Scientist: The surface this antibody Fv covers is a patch of strands and flanking loops, mixing hydrophobic and charged side chains, on a virion structural protein from Salacisavirus pssm2.

The target is: MQAVFTTNITIYTGTDFAQTFVLEDTQSNSVMNLNDYTGCAQLKRFESSTKTADFAISFASDRNTGRLSIEMLESVTSTLKPGKYFYDLLLNSPNGTTTRVVEGVALVKKSVTRL

The starting binder is: VH: EVQLVQSGAEVKKPGASVKVSCKASGYDIRKYFHYWVRQAPGQGLEWIGEIASKFGFINFNEKFKSRATLTVDTSTSTAYLELSSLRSEDTAVYYCAREGEDVYWGQGTLVTVSS VL: DIQMTQSPSSLSASVGDRVTITCKASQNMDGWPAWFQQKPGKAPKGLIRSTTILESGVPSRFSGSGSGTDFTLTISSLQPEDFATYYCQQDDTLTITFGQGTKVEIK

Backbone model:
Amino acid sequence: MQAVFTTNITIYTGTDFAQTFVLEDTQSNSVMNLNDYTGCAQLKRFESSTKTADFAISFASDRNTGRLSIEMLESVTSTLKPGKYFYDLLLNSPNGTTTRVVEGVALVKKSVTRL
Amino acid sequence: EVQLVQSGAEVKKPGASVKVSCKASGYDIRKYFHYWVRQAPGQGLEWIGEIASKFGFINFNEKFKSRATLTVDTSTSTAYLELSSLRSEDTAVYYCAREGEDVYWGQGTLVTVSS
Amino acid sequence: DIQMTQSPSSLSASVGDRVTITCKASQNMDGWPAWFQQKPGKAPKGLIRSTTILESGVPSRFSGSGSGTDFTLTISSLQPEDFATYYCQQDDTLTITFGQGTKVEIK
Repeated sequence: MQAVFTTNITIYTGTDFAQTFVLEDTQSNSVMNLNDYTGCAQLKRFESSTKTADFAISFASDRNTGRLSIEMLESVTSTLKPGKYFYDLLLNSPNGTTTRVVEGVALVKKSVTRL
Repeated sequence: EVQLVQSGAEVKKPGASVKVSCKASGYDIRKYFHYWVRQAPGQGLEWIGEIASKFGFINFNEKFKSRATLTVDTSTSTAYLELSSLRSEDTAVYYCAREGEDVYWGQGTLVTVSS
Repeated sequence: DIQMTQSPSSLSASVGDRVTITCKASQNMDGWPAWFQQKPGKAPKGLIRSTTILESGVPSRFSGSGSGTDFTLTISSLQPEDFATYYCQQDDTLTITFGQGTKVEIK
């Protein structure tokens, strides 16, 4: 069984964002095998709201490492309104099970440097 | 029906602490930010801090950061504000609020600090 | 920190009047501007979120507008129940700030 990992992230508008996670199997306390998994992660103002943005999901080339990243390009982060958001990451297993593996608050902040 | 019901009025001496409760009903307290605001007699609204306890997110107005504690007891669906080292200028009505698409407020708790 | 300044601090008006209250931020507000109504002895009540969006059950005579540093609350035709104090609020990532309030009184 996969435990939900709670962590808060910060996104600076006008920058590329990436956050890497290492997912573990709660039964073995070893890294999760992510072979044939897909993922979806979204940013929302309120849990009941329509999404504000999607994250792109990037798995490590060696899926046995349990590593994946959620990413957002500068072209998307530039459109974000600063504030407090909720986010989560859902995984779909190869057998069709969907689980939430990460969730938290996303702080969207204005960059000091402007491009 | 969403409701926030606060604890009753308190009279405290300078240097004491107060703990105000805010019992939530009609929704899942874990799914929302809750914030606390106070209003001194004849004055405007002053933000104290906010909490999303499920995500370990607590944020304070710097004025209160050293003296205020925010908690949520999910088993009783109750948010708490504790303010220590009370002074006469802490005399105010204290409000809890649930942030969301609609904002809901508790009825307020008068805290009087006098020698 | 962002400072919010409301204008006017008080006003007198008659039933049926159009009332406009202005809120000015000390720096560009890219956050979530809101407006609240408070009657004497009562908790505040949300009116407007996200600059323009009416909260549930708020009469359509209330409207919000603005951008950048300048935001307004308009009551198109003042009703007897609208005599209250109004506060603007902004939520800027790590801070929530209220304006000092505008008292709307019977003329």

Colleague: Every structure, gain, loss and tie here is a computational estimate, not a measurement. H: and L: mark the binder's heavy and light chains, each numbered sequentially; target residues have no prefix.

Scientist: Would the binder bind better or worse after H:G100->R + L:G31->R?

Colleague: Far worse, by prediction. H:G100 grazes F46, and L:G31 grazes K81 and P82. Arginines might crowd these spots or repel nearby positive charges, but the variant has no reliable pose to check.

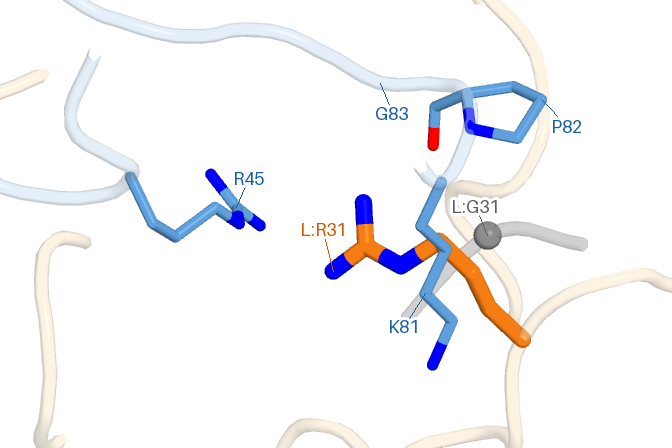
L:G31->R, overlaid on the earlier pose near R45, K81, P82 and G83, with the old side chain gray, the new orange and target residues blue. Throughout, dashed lines are the polar contacts of just the one model drawn; only those that persist from model to model count as bonds in the text.

Scientist: How does H:F33->I + H:E50->S affect recognition?

Colleague: Predicted recognition suffers badly. H:F33 rests against K84, F86 and V105, while H:E50 forms a salt bridge with K84. Removing both ring and charge probably dismantles that lysine's cradle, though the new placement is uncertain.

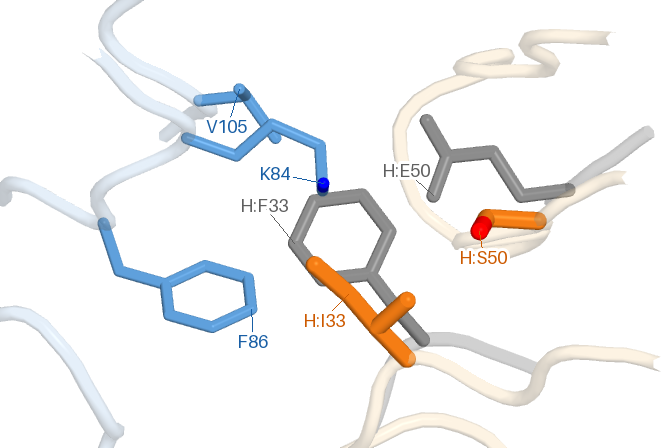
H:F33->I + H:E50->S beside K84, F86 and V105.

Scientist: How does H:F33->Y + L:D30->M fare?

Colleague: It fares far worse in the predictions, with no trustworthy pose. Tyrosine adds a hydroxyl where space may be tight, and methionine cannot keep L:D30's salt bridge to K110. Either could contribute.

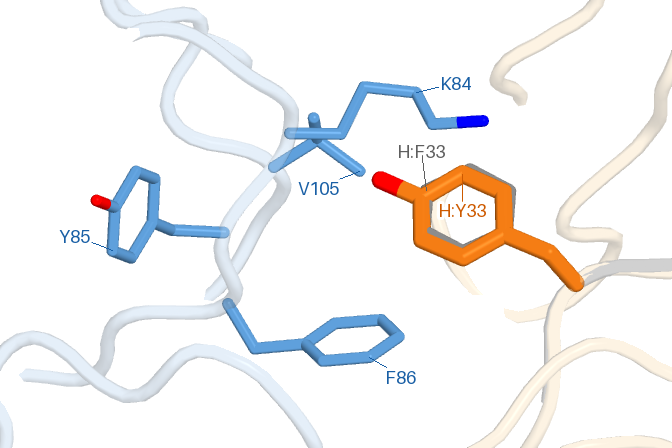
H:F33->Y beside K84, Y85, F86 and V105.

Scientist: How does L:D30->L + L:T93->D stack up against the starting design?

Colleague: Roughly level on predicted binding, so neither swap stays. Leucine lies against P82 and K110, while L:D92 takes over the K110 salt bridge, perhaps compensating. L:D93 gives up threonine's contacts with G83 and K109.

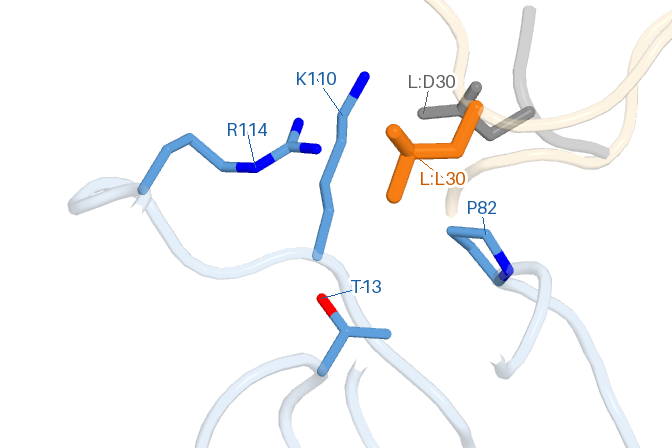
L:D30->L near P82 and K110.

Scientist: Would H:F55->S + L:T93->V bind less well?

Colleague: No, it is expected to bind better, and becomes the best design so far. Serine loses the ring's contacts with T6, F86 and E103 but adds a hydrogen bond to N8. Valine replaces threonine's hydroxyl with a methyl and reaches P82 and L107, plausibly suiting those nonpolar neighbours. Neither swap can take sole credit.

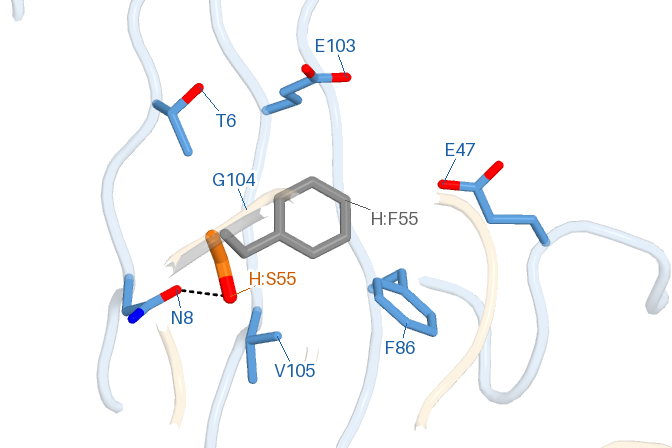
H:F55->S near N8, G104 and V105.

Scientist: Is H:A52->L + H:S55->F going to bind worse?

Colleague: No, about equally by prediction, so the pair is dropped. Leucine touches F86, as alanine does. Phenylalanine recovers its broad packing but loses serine's hydrogen bonding to N8, possibly an even trade.

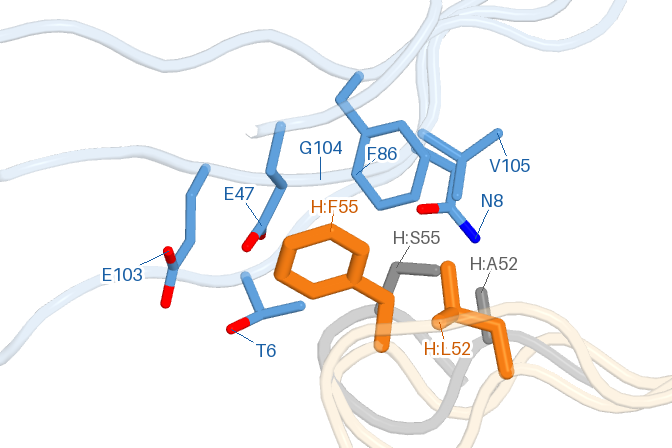
H:A52->L + H:S55->F near T6, N8, F86 and V105.

Scientist: Would binding be better or worse after H:S55->F + H:G100->D?

Colleague: Far better, as computed, and both swaps carry forward. Where glycine only brushes F46, aspartate hydrogen-bonds to the backbone of E47 and S48 and to the S48 side chain. H:Y32 and H:E101 also gain contacts along that loop, and H:F55 again covers T6, F86 and E103. Carboxylates accept hydrogen bonds well, so loop anchoring is a likely contributor.

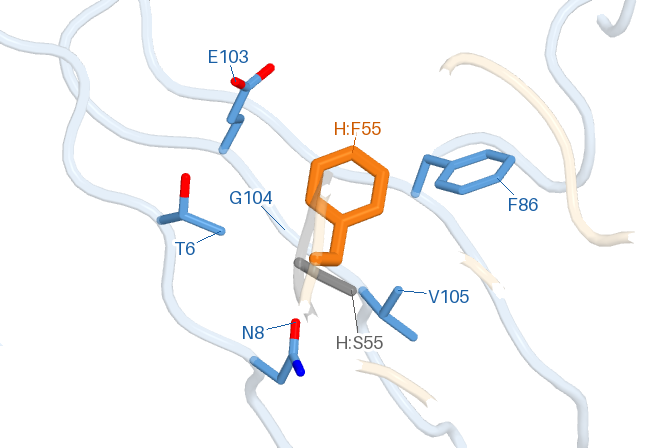
H:S55->F near T6, N8, F86 and E103.

Scientist: What does H:A52->L + L:G31->L do to recognition?

Colleague: Predicted recognition improves, making this the best design so far. H:A52 has no stable contact in the preceding model, whereas leucine reaches F86. L:L31 makes no lasting contact, though L:R49 now meets F46. Added packing may help, but H:A52->L also belongs to the earlier tie, so the credit is unclear.

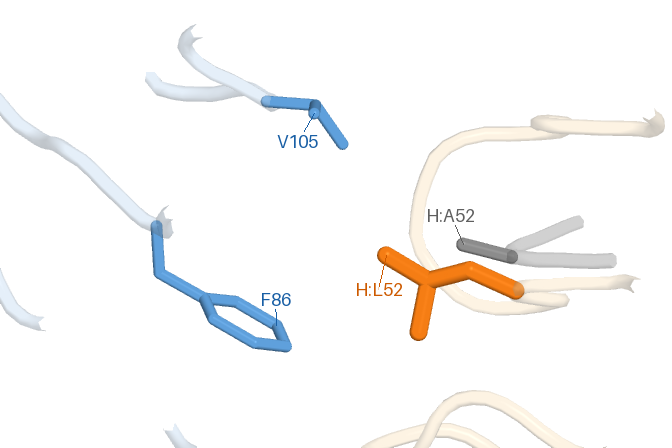
H:A52->L beside F86 and V105.

Scientist: How does H:K54->H + L:D30->S fare against that design?

Colleague: It fares worse, by prediction. Histidine hydrogen-bonds to E103, which lysine hardly reaches, but serine largely loses aspartate's packing with P82 and K110, and L:R49 leaves F46. Those losses may outweigh the new bond.

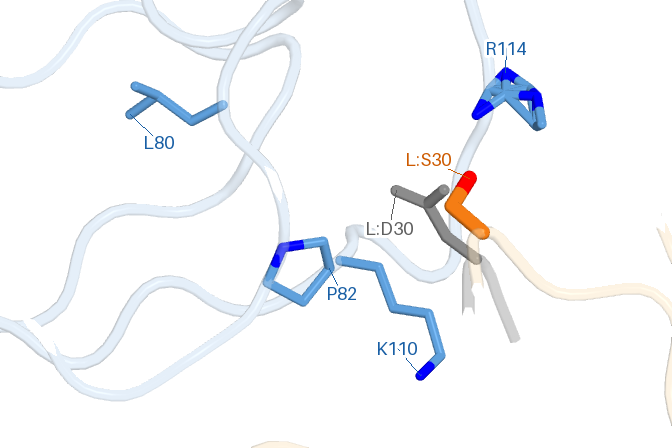
L:D30->S near P82 and K110.

Scientist: Where does H:F33->Q + H:F55->H stand?

Colleague: Far behind on modelled binding. Histidine keeps the contacts of H:F55, but glutamine loses F86 and V105 and only skims K84. That suggests the missing H:F33 ring matters, although the swaps are not separated.

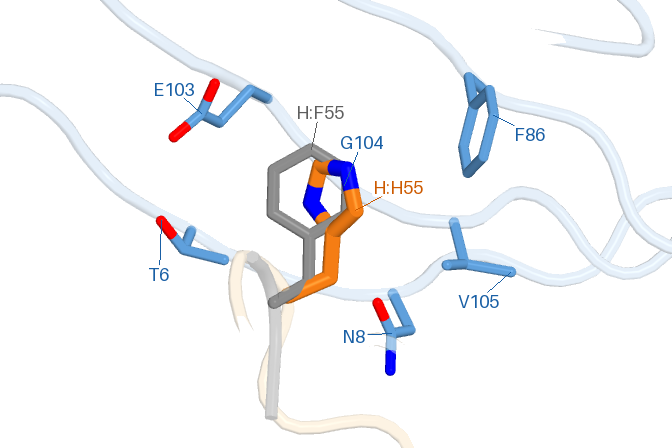
H:F55->H near T6, F86, E103 and V105.

Scientist: Would H:D100->G + L:V93->T bind less well?

Colleague: Yes, much less well, the predictions say. Glycine forfeits the hydrogen bonds to E47 and S48. Threonine keeps G83 and K109 but loses P82, L107 and a backbone hydrogen bond to K84. New salt bridges elsewhere apparently cannot compensate.

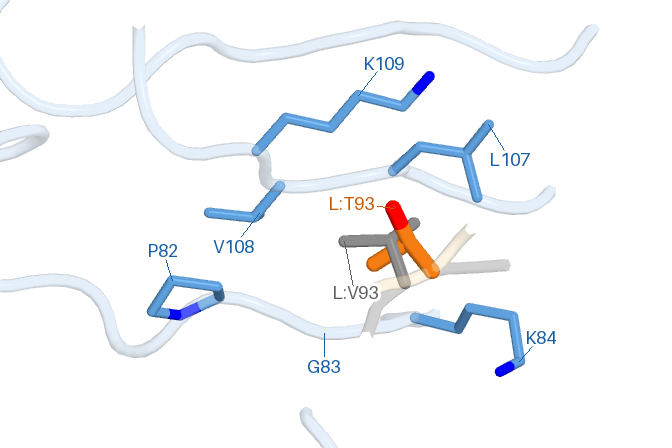
L:V93->T near P82, K84 and L107.

Scientist: Is L:R49->H + L:D91->E going to bind worse?

Colleague: Yes, predicted binding is worse. Histidine retains little of the framework arginine's contact with F46. Glutamate preserves the salt bridges to R45 and K84, but L:V93 loses its backbone bond to K84. Either reduced packing or a shift around the longer acid could be responsible.

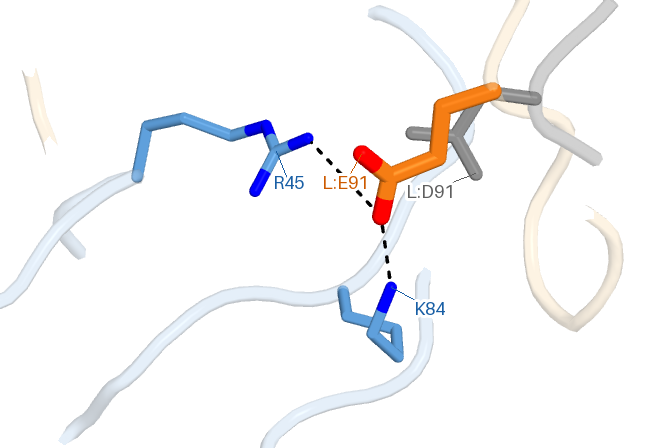
L:D91->E beside R45 and K84.

Scientist: Better or worse after H:F33->L + L:V93->D?

Colleague: Far worse, as modelled. Leucine loses F86 and V105 and scarcely reaches K84, so hydrophobicity alone seems unable to replace the ring. Aspartate holds none of valine's contacts. It also appears in an earlier tie, but there it replaces threonine, which may have less to lose.

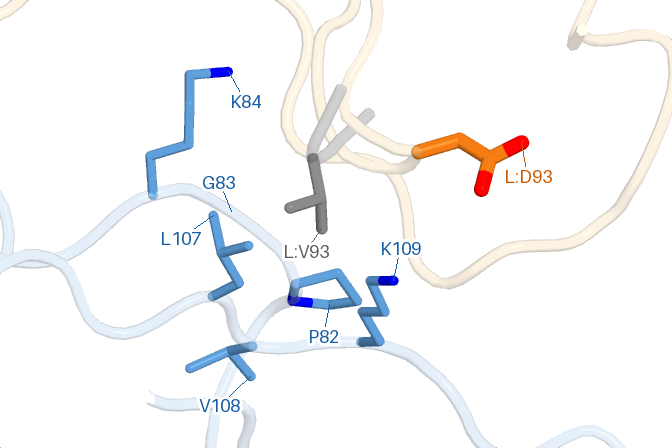
L:V93->D near P82, G83, L107 and K109.

Scientist: Can you explain the effect of H:D100->G + L:D30->G on recognition?

Colleague: Computed recognition suffers greatly. Without these side chains, the hydrogen bonds to E47 and S48 vanish and the packing with P82 and K110 fades. The binder probably loosens at both edges of the patch.

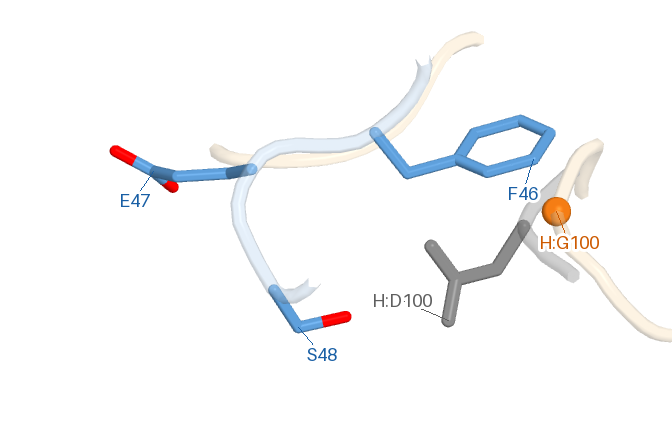
H:D100->G beside F46, E47 and S48.

Scientist: How does the H:D100->T + L:V93->T variant fare?

Colleague: Far worse, by prediction. Despite its hydroxyl, H:T100 makes none of aspartate's hydrogen bonds and merely grazes F46, so polarity alone looks insufficient. Of valine's partners, L:T93 keeps only G83.

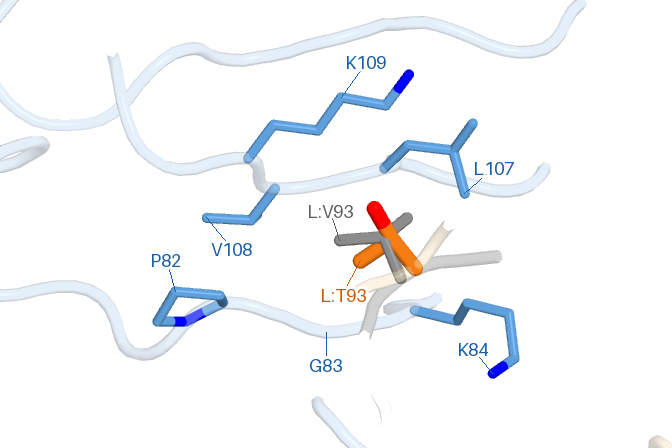
L:V93->T near G83, L107 and K109.

Scientist: How does L:M29->W + L:D30->M stack up?

Colleague: Roughly level in predicted binding, so it is not kept. Tryptophan, like L:M29, hardly meets K110. L:M30 still lies against K110 but leaves P82, which L:W32 picks up. Packing may matter more than charge here.

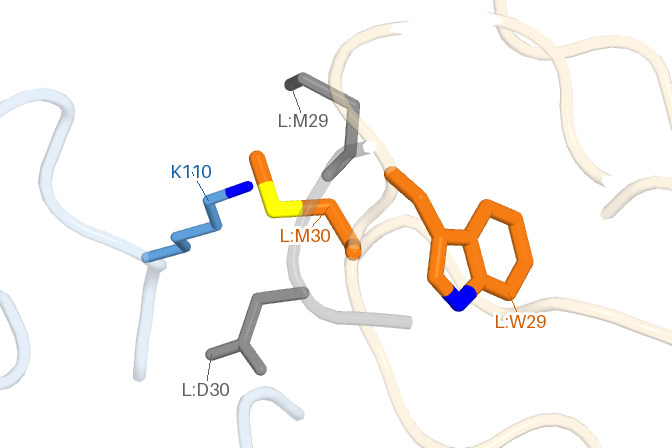
L:M29->W + L:D30->M beside K110, with the old binder overlaid on the new pose.

Scientist: Which design is best overall?

Colleague: The one carrying H:A52->L + H:G100->D + L:G31->L + L:T93->V, with H:F55 restored. It is predicted to bind far better than the start, with a confidently modelled interface.

Its sequence is: VH: EVQLVQSGAEVKKPGASVKVSCKASGYDIRKYFHYWVRQAPGQGLEWIGEILSKFGFINFNEKFKSRATLTVDTSTSTAYLELSSLRSEDTAVYYCAREDEDVYWGQGTLVTVSS VL: DIQMTQSPSSLSASVGDRVTITCKASQNMDLWPAWFQQKPGKAPKGLIRSTTILESGVPSRFSGSGSGTDFTLTISSLQPEDFATYYCQQDDVLTITFGQGTKVEIK

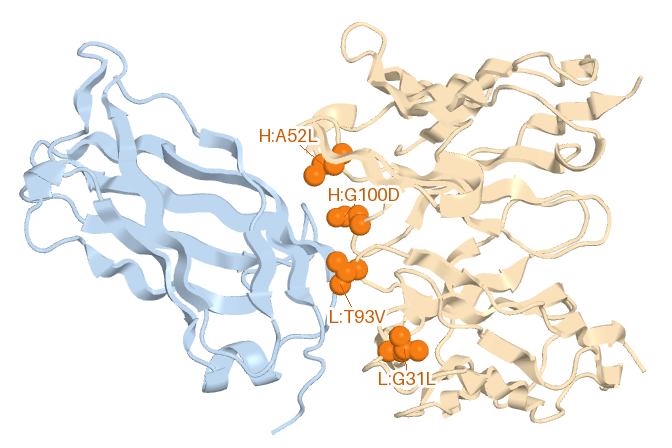
The final complex, with the target pale blue, the binder pale orange and side chains differing from the start as orange spheres.

Scientist: What does this target want from a binder?

Colleague: The predictions favor a hydrophobic centre over F86, V105 and L107, built from H:F33, H:L52 and H:F57. Neighbouring H:F55 seems more adaptable, since serine also features in an improvement. They favor acids around it: H:E50 and L:D91 pairing with K84, L:D91 also with R45, and H:D100 gripping the loop at E47 and S48. Small, nonpolar L:V93 suits P82 and L107, while L:30 seems to want enough side chain to rest against K110.

Because the swaps come in pairs, individual roles remain inferences. Still, the predictions argue against replacing H:F33, H:D100 or L:V93, shrinking L:D30, or putting arginines at H:100 and L:31 together.